Editing a nanobody against a DUF1798 protein

Target, a DUF1798 domain-containing protein: MLSKENLDLKTYNEKLLRLNEEAESYYINQVRKEGYEPDFFGVVKPFADRVKETSENWKPLAEAFVLKTKPKHLYPIQITHTFDNLEVVAIKSFYPKTGLKKQIETFKSVAFVLNQLNQLLDEEQDTTHH

Starting nanobody: DVQLVESGGGVVQPGGSLRLSCVASGYDTSFYFVGWYRQAPGKEREKVAHILLGVPPYYADSAKGRFTISRDESKNTVYLQMNSLRPEDTAAYYCRAYNPSTNADYWGQGTLVTVSS

Folding the sequences together gives this model.
Amino acid sequence: MLSKENLDLKTYNEKLLRLNEEAESYYINQVRKEGYEPDFFGVVKPFADRVKETSENWKPLAEAFVLKTKPKHLYPIQITHTFDNLEVVAIKSFYPKTGLKKQIETFKSVAFVLNQLNQLLDEEQDTTHH
Amino acid sequence: DVQLVESGGGVVQPGGSLRLSCVASGYDTSFYFVGWYRQAPGKEREKVAHILLGVPPYYADSAKGRFTISRDESKNTVYLQMNSLRPEDTAAYYCRAYNPSTNADYWGQGTLVTVSS
């Protein structure tokens, strides 16, 4: 059974995964279409606000988890980089001039860390059952 | 509070140029979004251009290739350089800025641009 902090972390982590997927889907299916016009106040800002709120709650919990459990392949610097990359996702995903390859790499980088953290949280739960 | 003051409007002939300025003054003028809008008589206000921090400028189709938005952080000023002006560019031009720290959305009073022979 996960601690309250780890349950909250898992909840925020999964929400960030979904937000990252939403941004990628919108980027690929809407933003890159001809005739697309960015709508900062109607679309971008509301999305960015959701990402900011979730990531600000996520970051201190993720940092604390990594510092406490000291997992073999996830370091505090990756939490910081993922936090910074989530800001990129929240904004640049809505602008077609950001470059396809670079933006796709950013989505993948965020997803990699968040999935790795989910796996570590699942392993922590399994360990405490034994 | 924050105030945005536009200037640089006037009367020019077709093919002419104007440089609009938008000066921000007051407490906490760090803006994430700054942009230019315009409203012609009898028409709805429309986007012209905007800058987000860390993102290349956006231009509406009507402005692309003719107008350039820029900012000077040291002067808290946003510019709109308008070249190859046409009669259909005649409008009141408004500056807009958004400050994420205060969640505040500001508009200037407008500056009038008239393009006519």

The site on the target comprises Phe40, Phe41, Lys45, Ala48, Asp49, Lys52, Glu87, Ile91 and Lys92 in helices, and Glu37, Pro38, Asp39, Tyr95, Lys97 and Thr98 in loops. Numbering runs sequentially along each chain, without an antibody scheme, and every edit is in the nanobody. All structures and outcomes here are computed, not measured. The starting nanobody, which has no reliable modelled pose, is the first working design.

1. Might the Tyr32Leu/Tyr58Ser design be expected to bind the target more poorly? No; it should bind better, and it becomes the working design. A defined pose emerges, with Leu32 in CDR1 against the target's Phe40 and Ser58 in CDR2 against its Pro38. Smaller side chains may let the loops approach more closely, but neither edit can be credited alone.

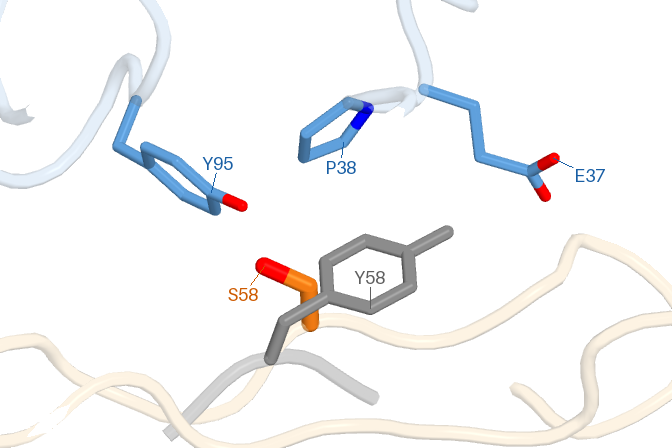
Tyr58Ser beside the target's Glu37, Pro38 and Tyr95, with the old side chain gray, the new one orange and target residues blue. Here and below, any dashes link polar atoms that lie close in one sampled model; a bond that most other predictions lack is treated as absent in the text.

2. True or false: Pro56Leu would boost predicted affinity? False; the prediction drops steeply. Pro56 in CDR2 rests against the target's Lys97, whereas leucine leaves the nanobody without a dependable pose. Proline restricts the backbone, so it may hold this loop in a shape that suits the target.

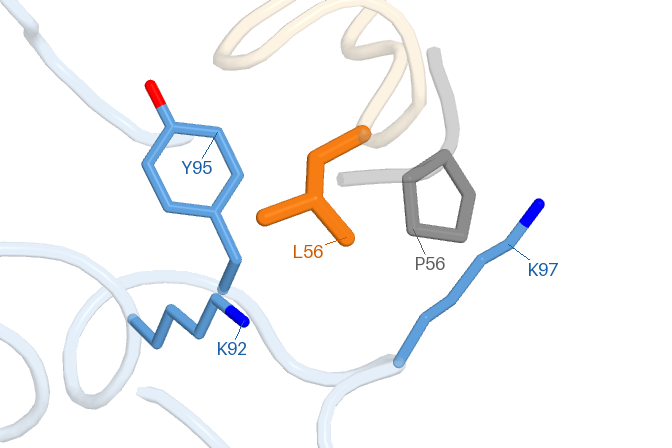
Pro56Leu with the target's Lys92, Tyr95 and Lys97.

3. Does Leu32Ala make the nanobody stick better? No, it makes predicted binding worse. Leu32 in CDR1 reaches the ring of the target's Phe40, while alanine keeps no lasting contact. A lone methyl group is probably too short to cover that hydrophobic surface.

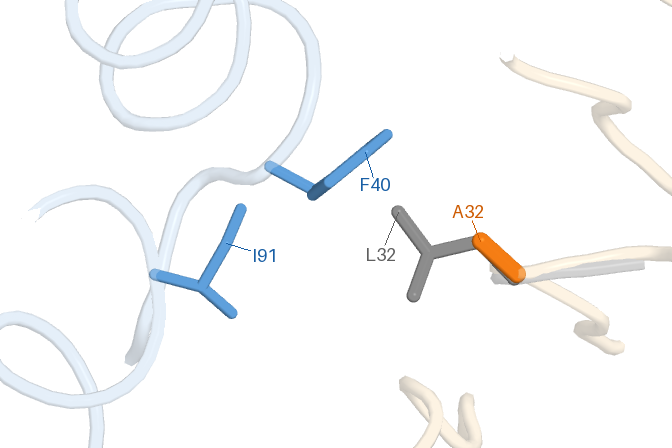
Leu32Ala with the target's Phe40 and Ile91.

4. What happens to binding if Gly54Pro is introduced? It is predicted to decrease sharply. Gly54 in CDR2 only grazes the target's Lys92, yet with proline the pose becomes uncertain. So faint a contact hardly explains the loss; the loop may need backbone angles that glycine allows and proline forbids.

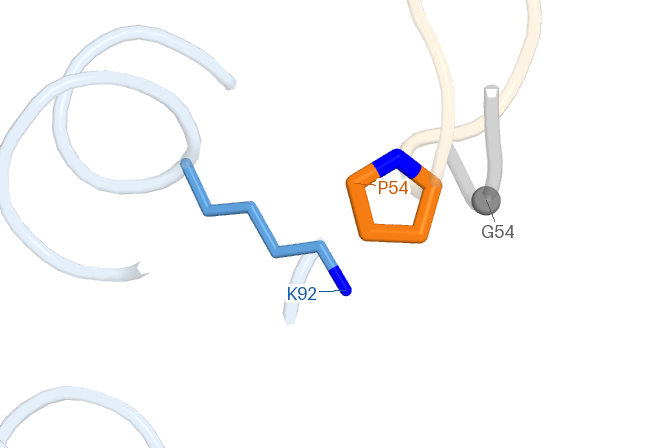
Gly54Pro laid onto the earlier design's pose, near the target's Lys92.

5. Might Leu52Phe be expected to weaken binding? Yes, much poorer binding is expected. Leu52 in CDR2 sits against the target's Phe40 and Tyr95, and the phenylalanine design finds no convincing placement. Aromatic neighbours might seem to invite another ring, but the space is probably too tight.

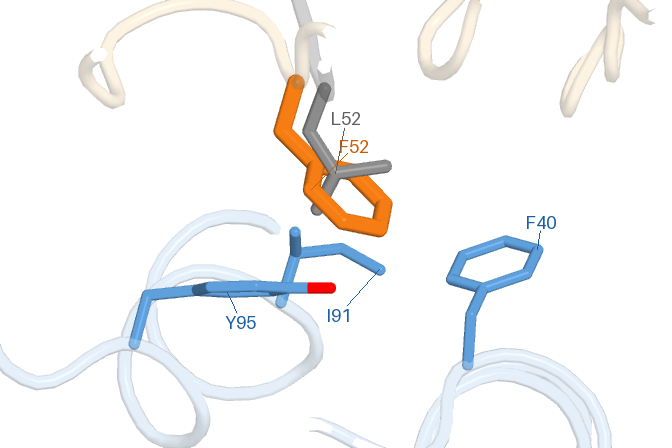
Leu52Phe with the target's Phe40, Ile91 and Tyr95.

6. True or false: Asn103Tyr would raise computed affinity? False; it falls a long way. Asn103 in CDR3 hydrogen-bonds to the target's Lys45, and with tyrosine no clear pose remains. A large ring may be unable to fit and accept that bond as the compact amide does.

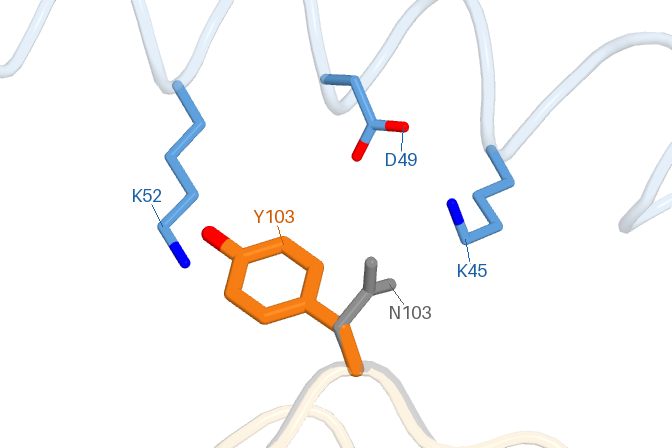
Asn103Tyr laid onto the earlier design's pose, near the target's Lys45, Asp49 and Lys52.

7. Does Val55Trp tighten the nanobody's hold? No, modelled binding is far worse. Val55 in CDR2 nestles against the target's Lys92 and Tyr95, while the tryptophan design cannot be placed with confidence. The double ring likely overfills a spot suited to a small hydrophobic group.

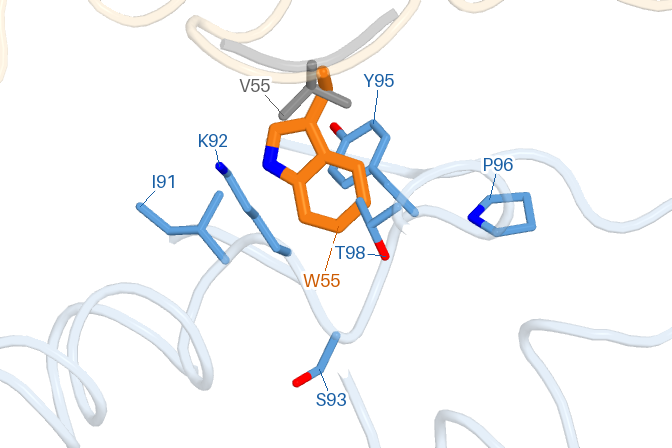
Val55Trp laid onto the earlier design's pose, with target residues including Lys92, Tyr95 and Thr98.

8. With Tyr98His, what happens to binding? A large decrease is predicted. Tyr98 in CDR3 lies against the target's Phe40, Phe41 and Lys45, and histidine yields no trustworthy pose. Its smaller, more polar ring is probably a poor partner for two phenylalanines and the hydrocarbon stem of a lysine.

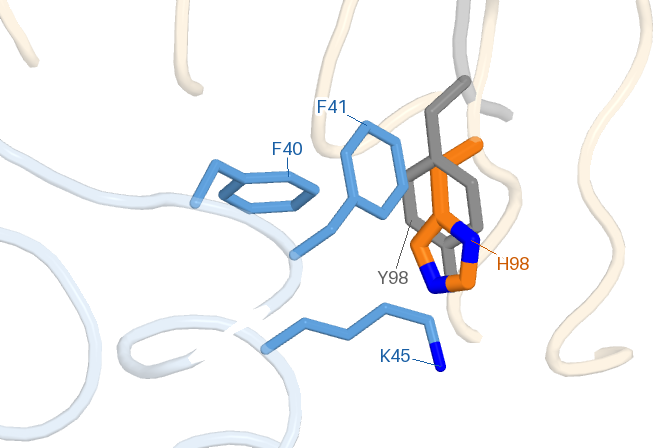
Tyr98His with the target's Phe40, Phe41 and Lys45.

9. Might the Phe33Ile design be expected to bind more poorly? Yes, and by a wide margin. Phe33 in CDR1 touches both Phe40 and Phe41 of the target; with isoleucine the complex is no longer well defined. Both side chains are hydrophobic, which suggests that the ring's flat shape and reach matter.

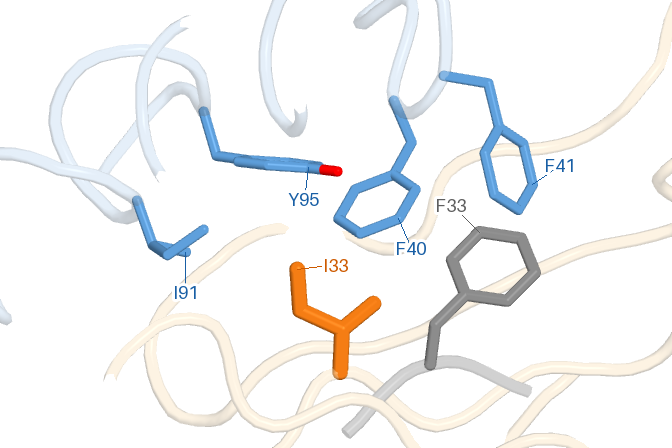
Phe33Ile with the target's Phe40, Phe41, Ile91 and Tyr95.

10. True or false: His50Phe/Arg96Val would improve predicted affinity? False; it goes down greatly. His50 in CDR2 both leans on and hydrogen-bonds to the target's Tyr95, and Arg96 in CDR3 lies along its Phe41. The edited design has no reliable pose. Phenylalanine cannot make that bond and valine lacks arginine's reach, but either edit, or both, could be responsible.

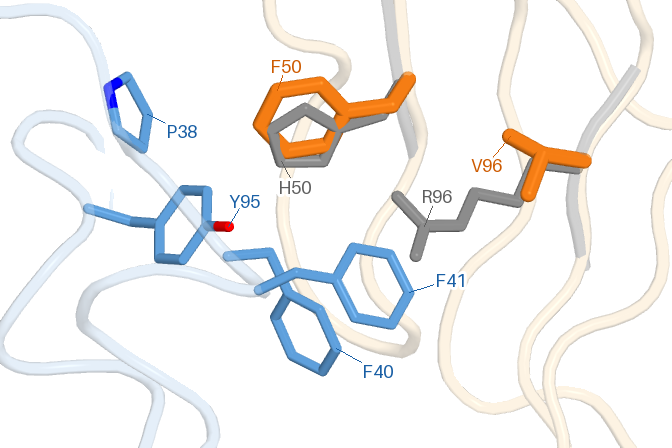
His50Phe/Arg96Val laid onto the earlier design's pose, with the target's Pro38, Phe40, Phe41 and Tyr95.

11. Does Leu52Met help the nanobody stick? No, predicted binding is much worse. Leucine's fit against the target's Phe40 and Tyr95 gives way to an uncertain pose. Methionine is similar in volume but longer and unbranched, so length or flexibility may be the difficulty at this CDR2 position.

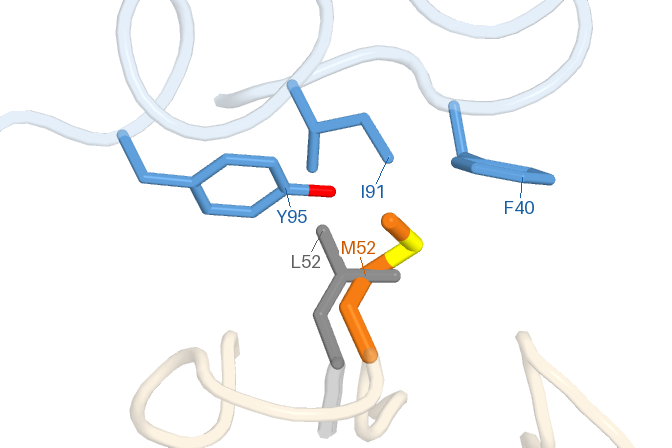
Leu52Met with the target's Phe40, Ile91 and Tyr95.

12. What happens to binding on making Leu52Val? It is predicted to increase, and this becomes the working design. Valine keeps both of leucine's target partners, Phe40 and Tyr95, while the nanobody's Asp105 loses contact with the target's Phe41. The contacts alone do not explain the gain. Taken with the phenylalanine and methionine results, it suggests a cramped space that suits a short, branched side chain.

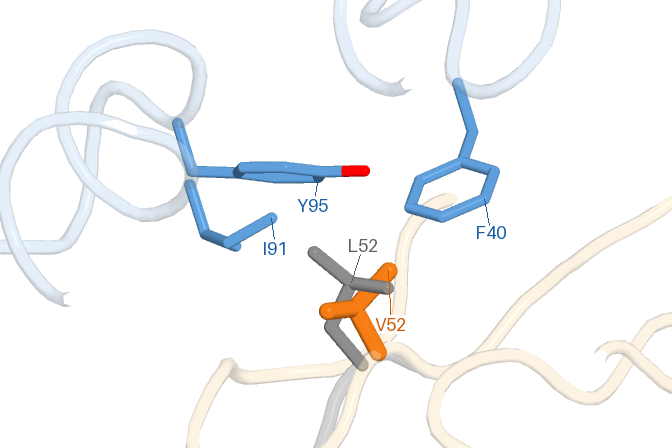
Leu52Val with the target's Phe40, Ile91 and Tyr95.

13. Might Pro100Arg be expected to reduce binding? No; the design should bind better, and the edit joins the working design. Pro100 in CDR3 offers only a backbone hydrogen bond to the target's Lys52. Arginine keeps it, forms salt bridges with the target's Asp49 and Glu87, and both rests on Ala48 and hydrogen-bonds to its backbone. These gains plausibly outweigh the nearby positive charge of Lys52. Elsewhere, the nanobody's Leu32 and Val55 pick up the target's Ile91 and Thr98, respectively, while the target's Glu37 loses its salt bridge to the nanobody's Lys47 and gains a like-charged neighbour, the nanobody's Asp61.

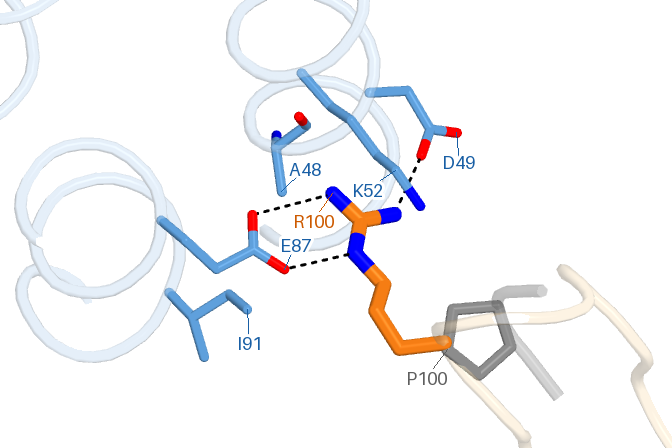
Pro100Arg with the target's Ala48, Asp49, Lys52, Glu87 and Ile91.

14. True or false: Tyr98Lys would boost modelled affinity? False; it drops heavily. Tyrosine's contacts with the target's Phe40, Phe41 and Lys45 are replaced by no dependable pose at all. Lysine lacks a broad ring to lay on the phenylalanines, and its charge may also repel Lys45.

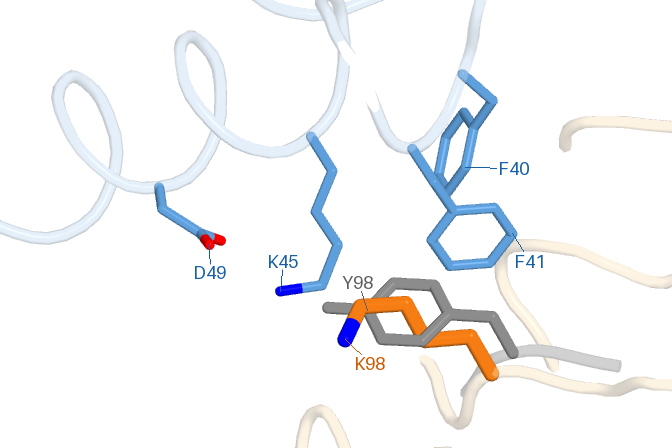
Tyr98Lys with the target's Phe40, Phe41, Lys45 and Asp49.

15. Does Tyr98Val make for a better grip? No, predicted binding is far worse. Valine still touches the target's Phe41 and Lys45 but misses Phe40. The nanobody's Val52 gains the target's Ile91, and its Asn103 gains hydrogen bonds to Lys45 and Asp49. However, the nanobody's Lys47 loses its hydrogen bond to the target's Pro38 backbone, His50 stops packing against the target's Tyr95, and Val55 leaves the target's Lys92. All three replacements at position 98 point to a need for tyrosine's large ring.

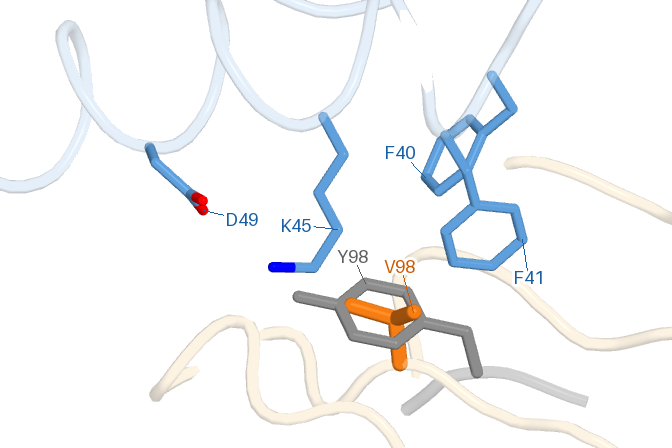
Tyr98Val with the target's Phe40, Phe41, Lys45 and Asp49.

16. If Val55Tyr goes in, what happens to binding? It is expected to decrease. Tyrosine keeps the target's Lys92 and Tyr95 and trades Thr98 for Lys97, to which the nanobody's Gly54 gains a backbone hydrogen bond. Farther off, the nanobody's Leu32 loses the target's Ile91, and its Lys47 and Arg100 lose backbone-mediated hydrogen bonds to the target's Pro38 and Lys52, respectively. As with tryptophan, bulk seems the likely problem, here perhaps nudging the whole nanobody out of place.

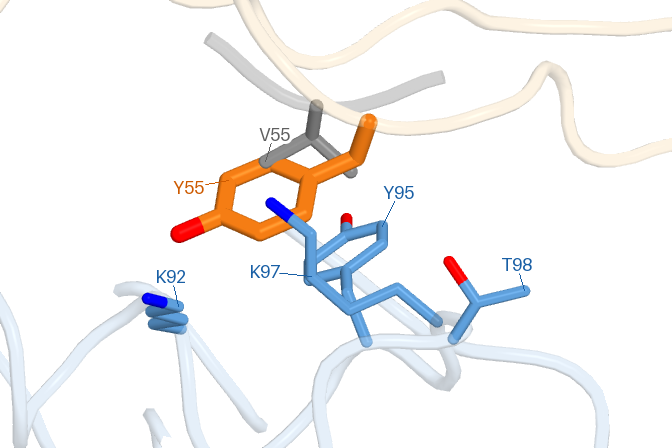
Val55Tyr with the target's Lys92, Tyr95, Lys97 and Thr98.

17. Might the Leu32Pro/Pro57Thr design be expected to bind more poorly? Yes, a large loss is expected. Proline at CDR1 position 32 gives up leucine's contacts with the target's Phe40 and Ile91. Thr57 in CDR2 meets the target's Tyr95, where Pro57 has no steady partner, but the nanobody's His50 loses both its packing and its hydrogen bond there. The nanobody's Lys47 also releases the target's Pro38. The loss at position 32 echoes Leu32Ala, though the two edits' effects cannot be separated.

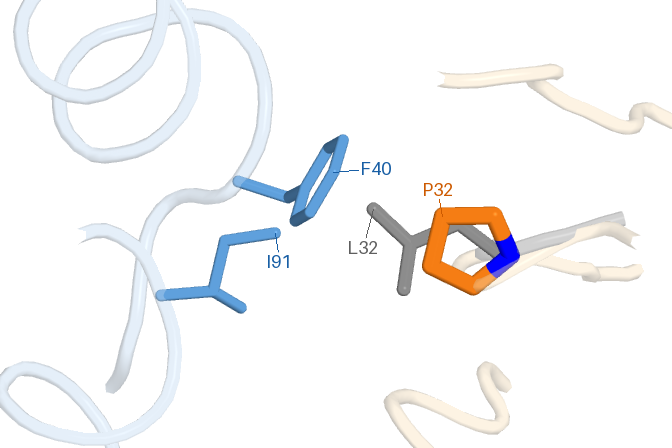
Leu32Pro with the target's Phe40 and Ile91.

The best design overall carries Tyr32Leu/Leu52Val/Tyr58Ser/Pro100Arg. It has a confidently modelled interface and is predicted to bind far better than the starting nanobody.

Final nanobody: DVQLVESGGGVVQPGGSLRLSCVASGYDTSFLFVGWYRQAPGKEREKVAHIVLGVPPSYADSAKGRFTISRDESKNTVYLQMNSLRPEDTAAYYCRAYNRSTNADYWGQGTLVTVSS

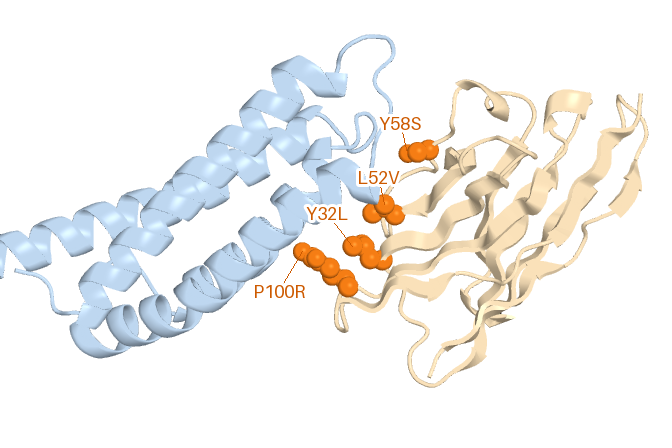
The whole final complex, with the target pale blue, the nanobody pale orange and side chains that differ from the start as orange spheres.

What does this target want from a binder? The predictions favor close hydrophobic cover for its Phe40 and Phe41: aromatic rings at nanobody positions 33 and 98, and leucine's reach at 32. The nanobody's Arg96 and Asp105 also touch Phe41 in the final model, though neither is tested alone.

Around the target's Tyr95, the predictions favor compact valines at nanobody positions 52 and 55, with Gly54 and Pro56 probably preserving the loop's shape. The nanobody's His50 supplies a hydrogen bond to Tyr95, and its Ser58 and framework Lys47 meet the target's Pro38, although their individual worth is unresolved. Near the target's Asp49 and Glu87, the favored residue is arginine at nanobody position 100, long and positive enough to pair with both.

The predictions argue against larger or longer side chains at nanobody position 52, big rings at 55 or 103, alanine at 32, proline at 54, and giving up Phe33, Pro56 or Tyr98.